Target: DUF559 domain-containing protein, from bacteria

Target sequence: MANVFNQNKQRILRQNLRNDMPHAEKELWFYLRKNQLGVKFRRQHGIGNYVVDFFCSERKLVIEIDGNSHFSIEAQQYDEARNLFMENLGIKVIRFTNQDVLDNCDNVLLCIKKYI

Starting minibinder: DDEGYVVRQDPEGNFYKVAPPGIFPDDDPEEEEVGFMVYKLLPSGEEIPTIQIEVKYKDRRNLEKLREAVEKEYKLFPELFNQ

The structures here were computed rather than measured, so read every effect on binding as a prediction.

## Design 1: Q52 and V70

Q52->D/V70->F gave a large predicted loss against the starting binder, which remained the working design. Q52, on binder strand 4, had packed against and hydrogen-bonded to target H45 and G46, while V70 in helix 1 had no consistent contact. The variant could not be placed reliably. A shorter, charged aspartate may have suited that target strand poorly, but neither swap was tested alone.

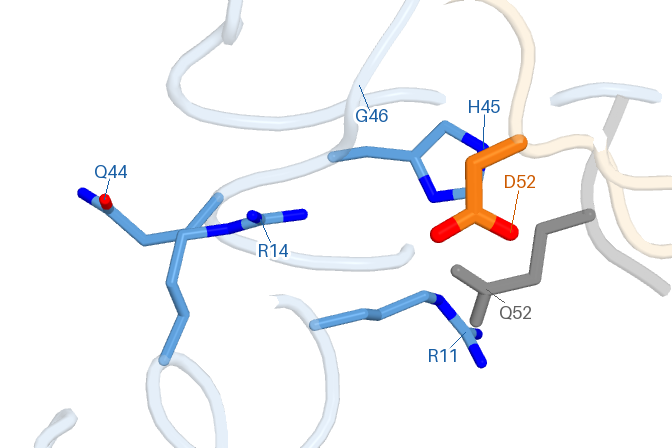
Q52->D near target H45 and G46, with the old side chain gray, the new one orange and target residues blue. The close-ups each come from a single predicted structure, whose polar contacts are dashed; the text goes by what most predictions agree on, which may be fewer bonds.

## Design 2: P49

P49->A was predicted to be roughly neutral and was not kept. The strand 4 proline had rested on target G48, whereas alanine only grazed G48 and N49. The ring's packing therefore seemed to contribute little.

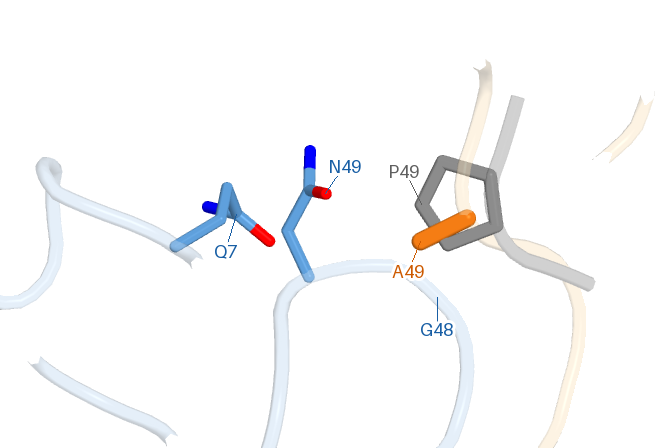
P49->A beside target Q7, G48 and N49.

## Design 3: E54 and E79

E54->D/E79->I was predicted to destabilize the complex greatly. On strand 4, E54 had formed a salt bridge with target R42 and a hydrogen bond with H45; E79 in helix 2 had only brushed target L89. No dependable binding mode emerged. Aspartate keeps the charge but reaches less far, though the new isoleucine could also have been responsible.

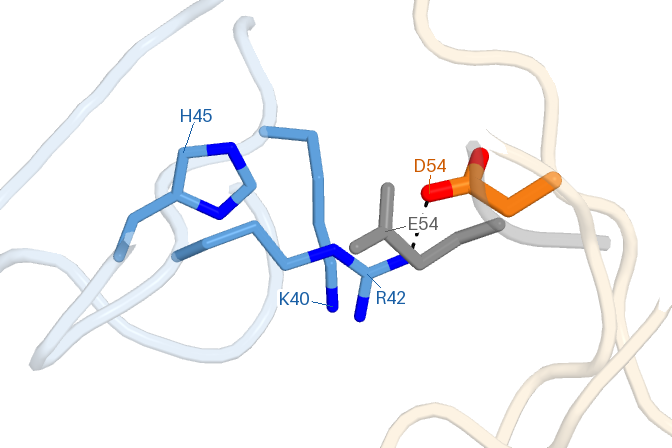
E54->D with target K40, R42 and H45.

## Design 4: P21, D28 and F77

A large predicted loss followed P21->W/D28->T/F77->T. The binder's loop residue F77 had nestled against target F55, K60 and I91, while P21 and D28 made little or no contact. The variant's placement was uncertain. Small, polar threonine probably could not cover that largely hydrophobic patch, although its effect was not isolated.

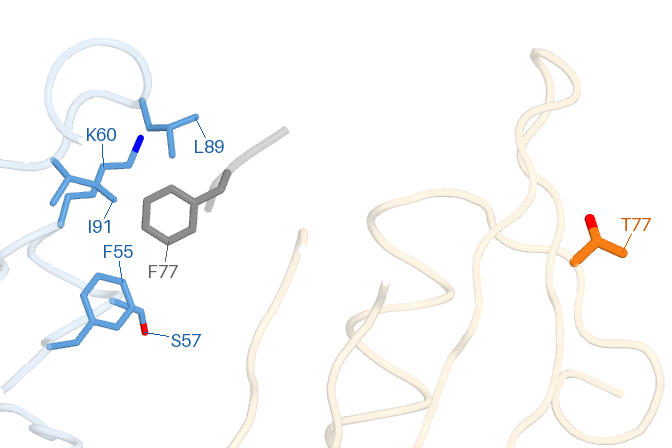
F77->T overlaid on the earlier pose, among target F55, S57, K60, L89 and I91.

## Design 5: P21 and P25

P21->S/P25->Y was predicted to be beneficial and became the working design. Position 21 on strand 2 stayed out of the interface, but the backbone of loop residue Y25 now hydrogen-bonded to target R43. As the binder shifted, its F24 packed against R43 and its D26 lost a salt bridge to that arginine. Removing two rigid prolines may have let this segment settle against the target.

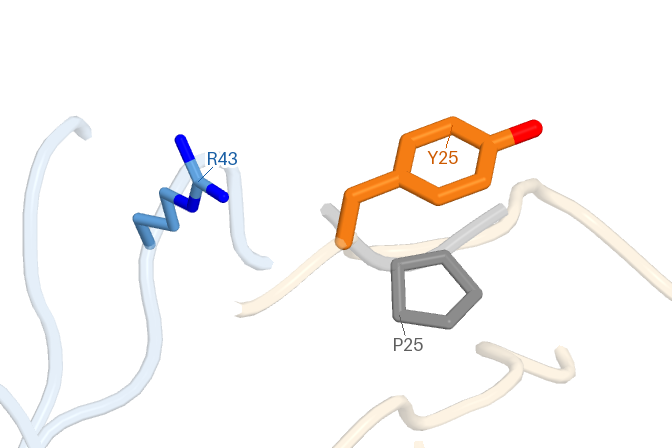
P25->Y next to target R43.

## Design 6: D28, T50 and L76

D28->E/T50->I/L76->W was predicted to be deleterious. E28 gained a salt bridge to target K34, and I50 kept the backbone hydrogen bond to target G48. In helix 1, L76 had touched target S57 and bonded through its backbone to K60; tryptophan instead lay against K60 and I91. Its bulk may have displaced the binder, whose F77 lost target F55, while F24 and Q52 also gave up contacts.

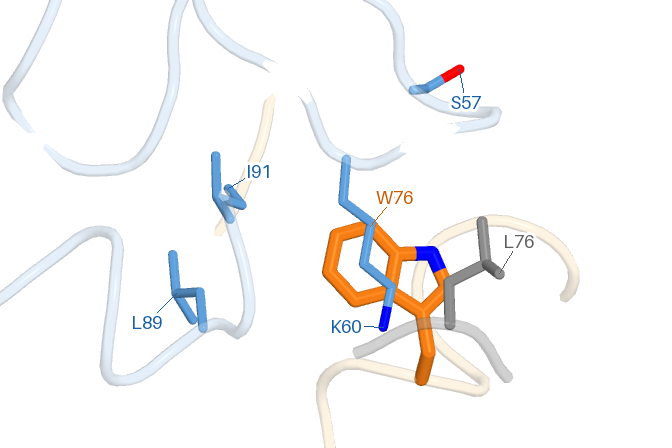
L76->W near target S57, K60, L89 and I91, with the old binder overlaid on the new pose.

## Design 7: L76 and F77

For L76->E/F77->K, the predicted loss was large. The original pair had covered target F55, S57, K60, L89 and I91. Neither replacement held a contact, and the binder took a different pose, consistent with the cost of burying charges on a mostly nonpolar surface.

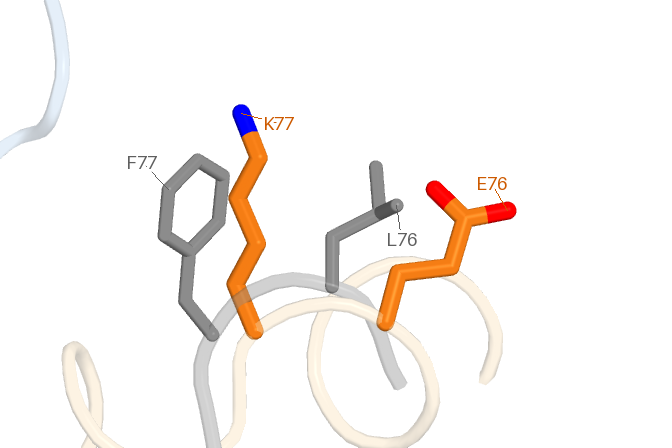
L76->E/F77->K, with the old binder overlaid on the new pose and no target residue close enough to draw.

## Design 8: E33 and F77

E33->S/F77->I was predicted to be strongly deleterious. Serine removed the strand 3 charge that had paired with target K40, and isoleucine replaced the ring lying on the target's F55 patch. Hydrophobicity alone may not have sufficed at position 77, but with two swaps and no trustworthy pose, the cause stayed open.

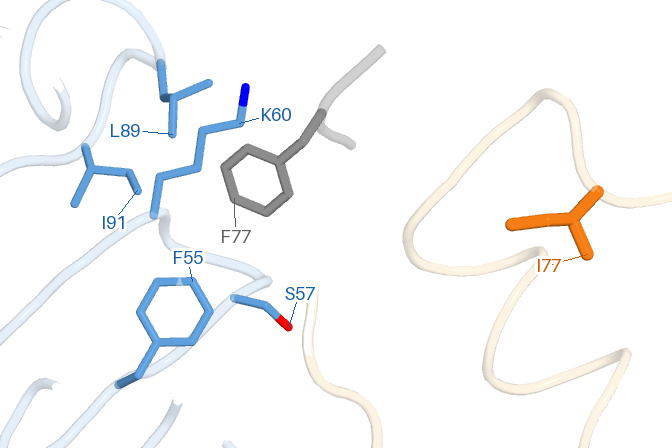
F77->I overlaid on the earlier pose, facing target F55, K60, L89 and I91.

## Design 9: E33, M37 and Q52

E33->W/M37->N/Q52->T produced a predicted loss. W33 leaned on target K40 without the former salt bridge, and N37 on strand 3 lost methionine's contact with target G46. T52 preserved most of glutamine's interactions except the backbone hydrogen bond to target H45. Binder F24 and Y25 also shifted off target R43, so several small costs may have added up.

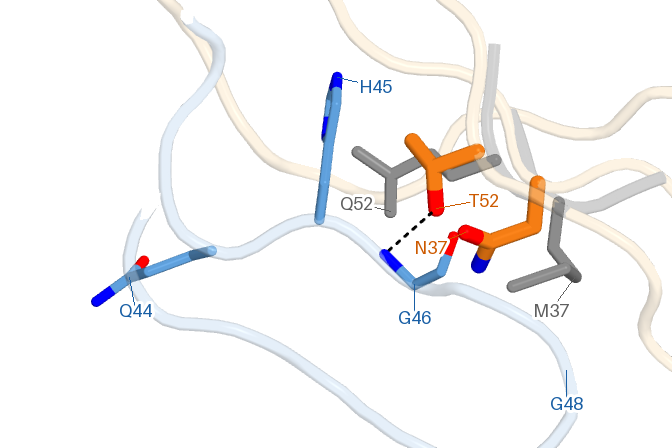
Q52->T/M37->N by target Q44, H45, G46 and G48.

## Design 10: Y25 and F77

Y25->G/F77->L was predicted to destabilize the complex. Glycine retained the backbone bond to target R43, though binder F24 lost its packing there. Leucine still reached target F55, K60 and I91, but not S57 or L89. A more flexible loop or a smaller hydrophobic anchor may have outweighed new contacts with target W29 and I47.

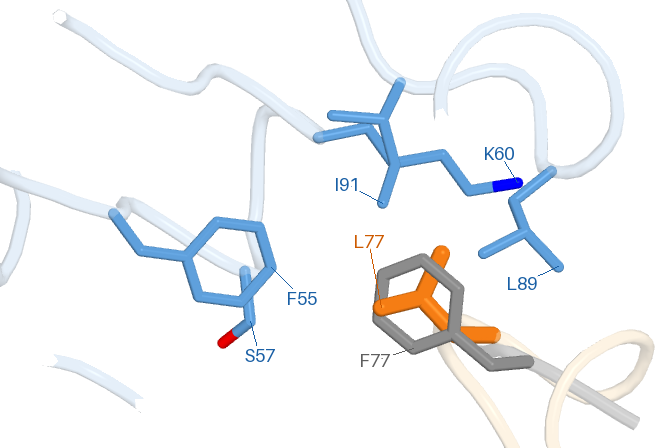
F77->L among target F55, S57, K60, L89 and I91.

## Design 11: E12

The single swap E12->K brought a predicted gain and was carried forward. Neither side chain at this loop position had a lasting target contact, and binder E73 lost a hydrogen bond to target S57. The contacts did not explain the improvement.

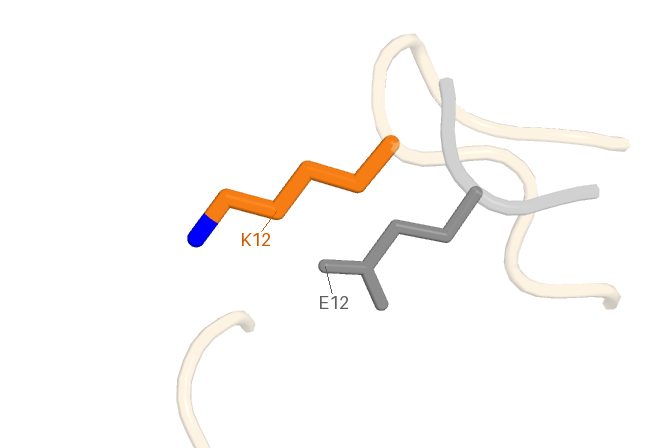
E12->K, with no target residue near enough to show.

## Design 12: D27 and F77

D27->K/F77->L was predicted to destabilize the complex severely. Loop residue D27 had engaged target W29 and formed a salt bridge with R43; lysine did neither. L77 kept the partners phenylalanine had in the working design, target F55, K60 and I91. Charge reversal near an arginine plausibly added to any cost of the leucine.

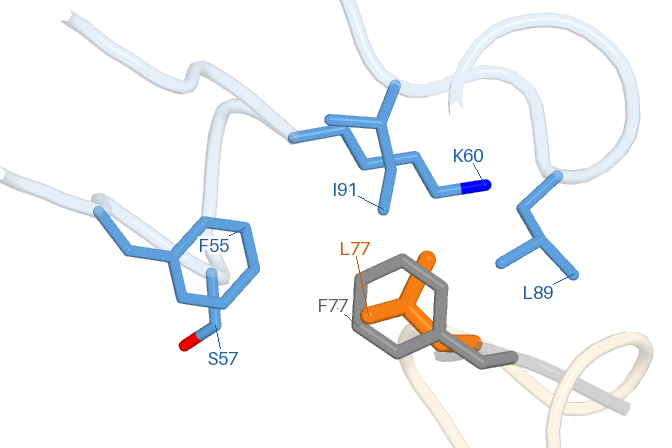
F77->L against target F55, K60 and I91.

## Design 13: D27 and D28

With D27->W/D28->Y came a predicted loss. W27 spread over target E25, K26, W29 and R43, and Y28 over W29 and R33. However, D27's salt bridge and hydrogen bond disappeared, as did a bond from binder Q52 to target G46. Aromatic packing apparently could not make up for polar pairing on this basic surface.

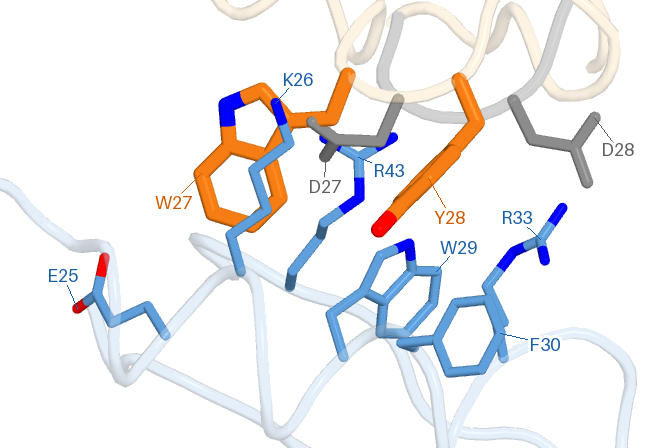
D27->W/D28->Y near target W29, R33 and R43, with the old binder overlaid on the new pose.

## Design 14: D26, E54 and F77

D26->I/E54->F/F77->W was predicted to be highly deleterious. I26 lost a marginal contact with target R43, and F54 lay against target R42 and H45 without glutamate's polar bonds. W77 stayed on the hydrophobic patch and hydrogen-bonded to target S57, but binder L76 slipped off that serine. Either lost polar bonding at 54 or crowding at 77 could have contributed.

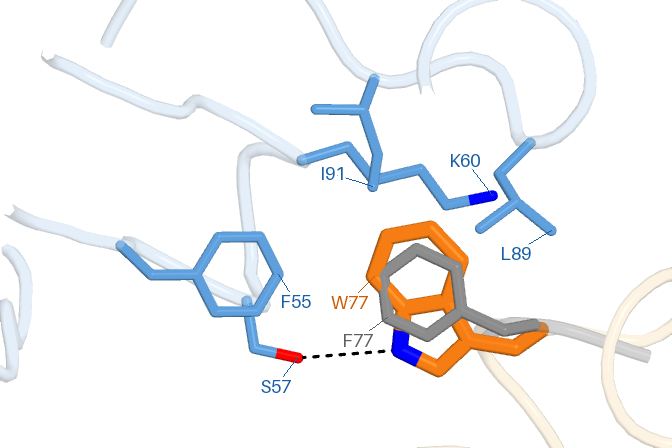
F77->W with target F55, S57, K60, L89 and I91.

## Design 15: T50, E54 and R67

T50->I/E54->T/R67->K was predicted to stabilize the complex and became the working design. I50 kept the backbone bond to target G48, and K67 in helix 1 stayed clear of the target. T54 hydrogen-bonded to target R42, giving up the salt bridge and the bond to H45.

In the shifted pose, binder D26 and D28 formed salt bridges with target R33 and K34, respectively, and binder E31 met K34. These may have outweighed the loss of E33's bridge to target R42 and M37's contact with target G46, but no single swap could be credited.

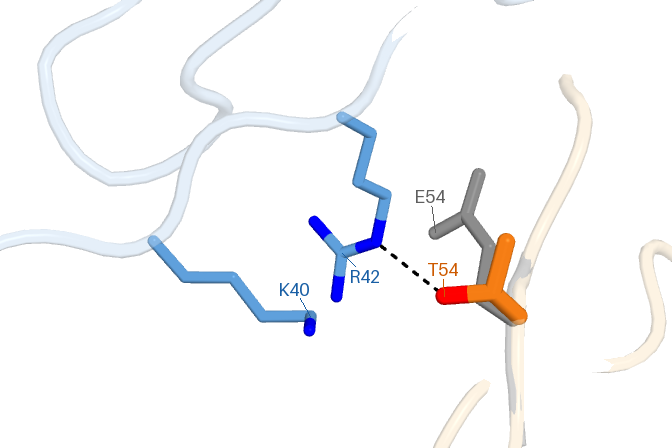
E54->T beside target K40 and R42, with the old binder overlaid on the new pose.

## Design 16: G22

G22->L resulted in a predicted loss. On strand 2, leucine reached target L17, where glycine had made no regular contact, and binder E33 regained its bridge to target R42. Yet binder D28 and E31 lost target K34, and binder I51 lost target F55, suggesting that the added bulk disturbed more useful interactions.

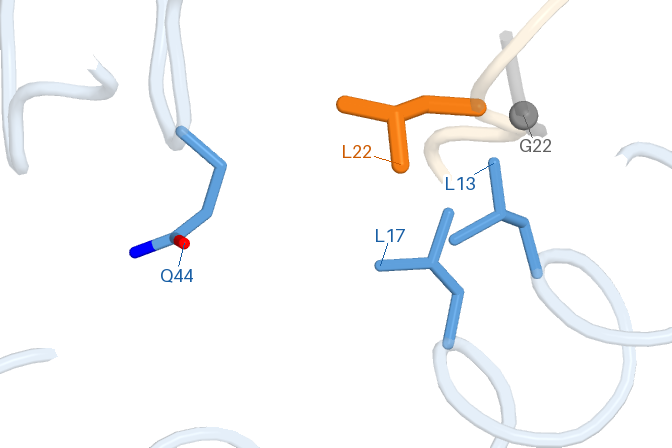
G22->L near target L13, L17 and Q44, with the old binder overlaid on the new pose.

## What the predictions favored

Design 15 was the best overall, carrying E12->K/P21->S/P25->Y/T50->I/E54->T/R67->K. It showed a large predicted gain over the start and a confidently modeled interface.

Final sequence: DDEGYVVRQDPKGNFYKVAPSGIFYDDDPEEEEVGFMVYKLLPSGEEIPIIQITVKYKDRRNLEKLKEAVEKEYKLFPELFNQ

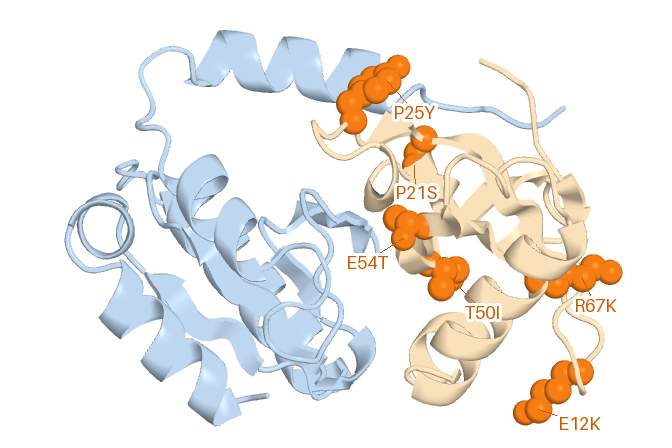
The final complex, with the target pale blue, the binder pale orange and side chains changed from the start as orange spheres.

The predictions favored binder strand 4 pairing with target G46 and G48 through the backbones of positions 52 and 50. Glutamine suited 52, hydrophobic I51 met target I47 and F55, and position 49 tolerated alanine. At 54, glutamate or threonine supplied a polar partner for target R42, so charge was not essential there.

Binder L76, F77 and L80 covered the target patch around F55, L89 and I91. Every design replacing F77 fared worse, though always alongside other swaps. Acidic side chains at binder 26 to 28 and 33 complemented target R33, K34, R43 and K40, while binder F24 and the Y25 backbone held R43.

The predictions argued against charge or extra bulk at 76 and 77, smaller residues at 77, lysine or aromatics in the acidic loop, and leucine at 22.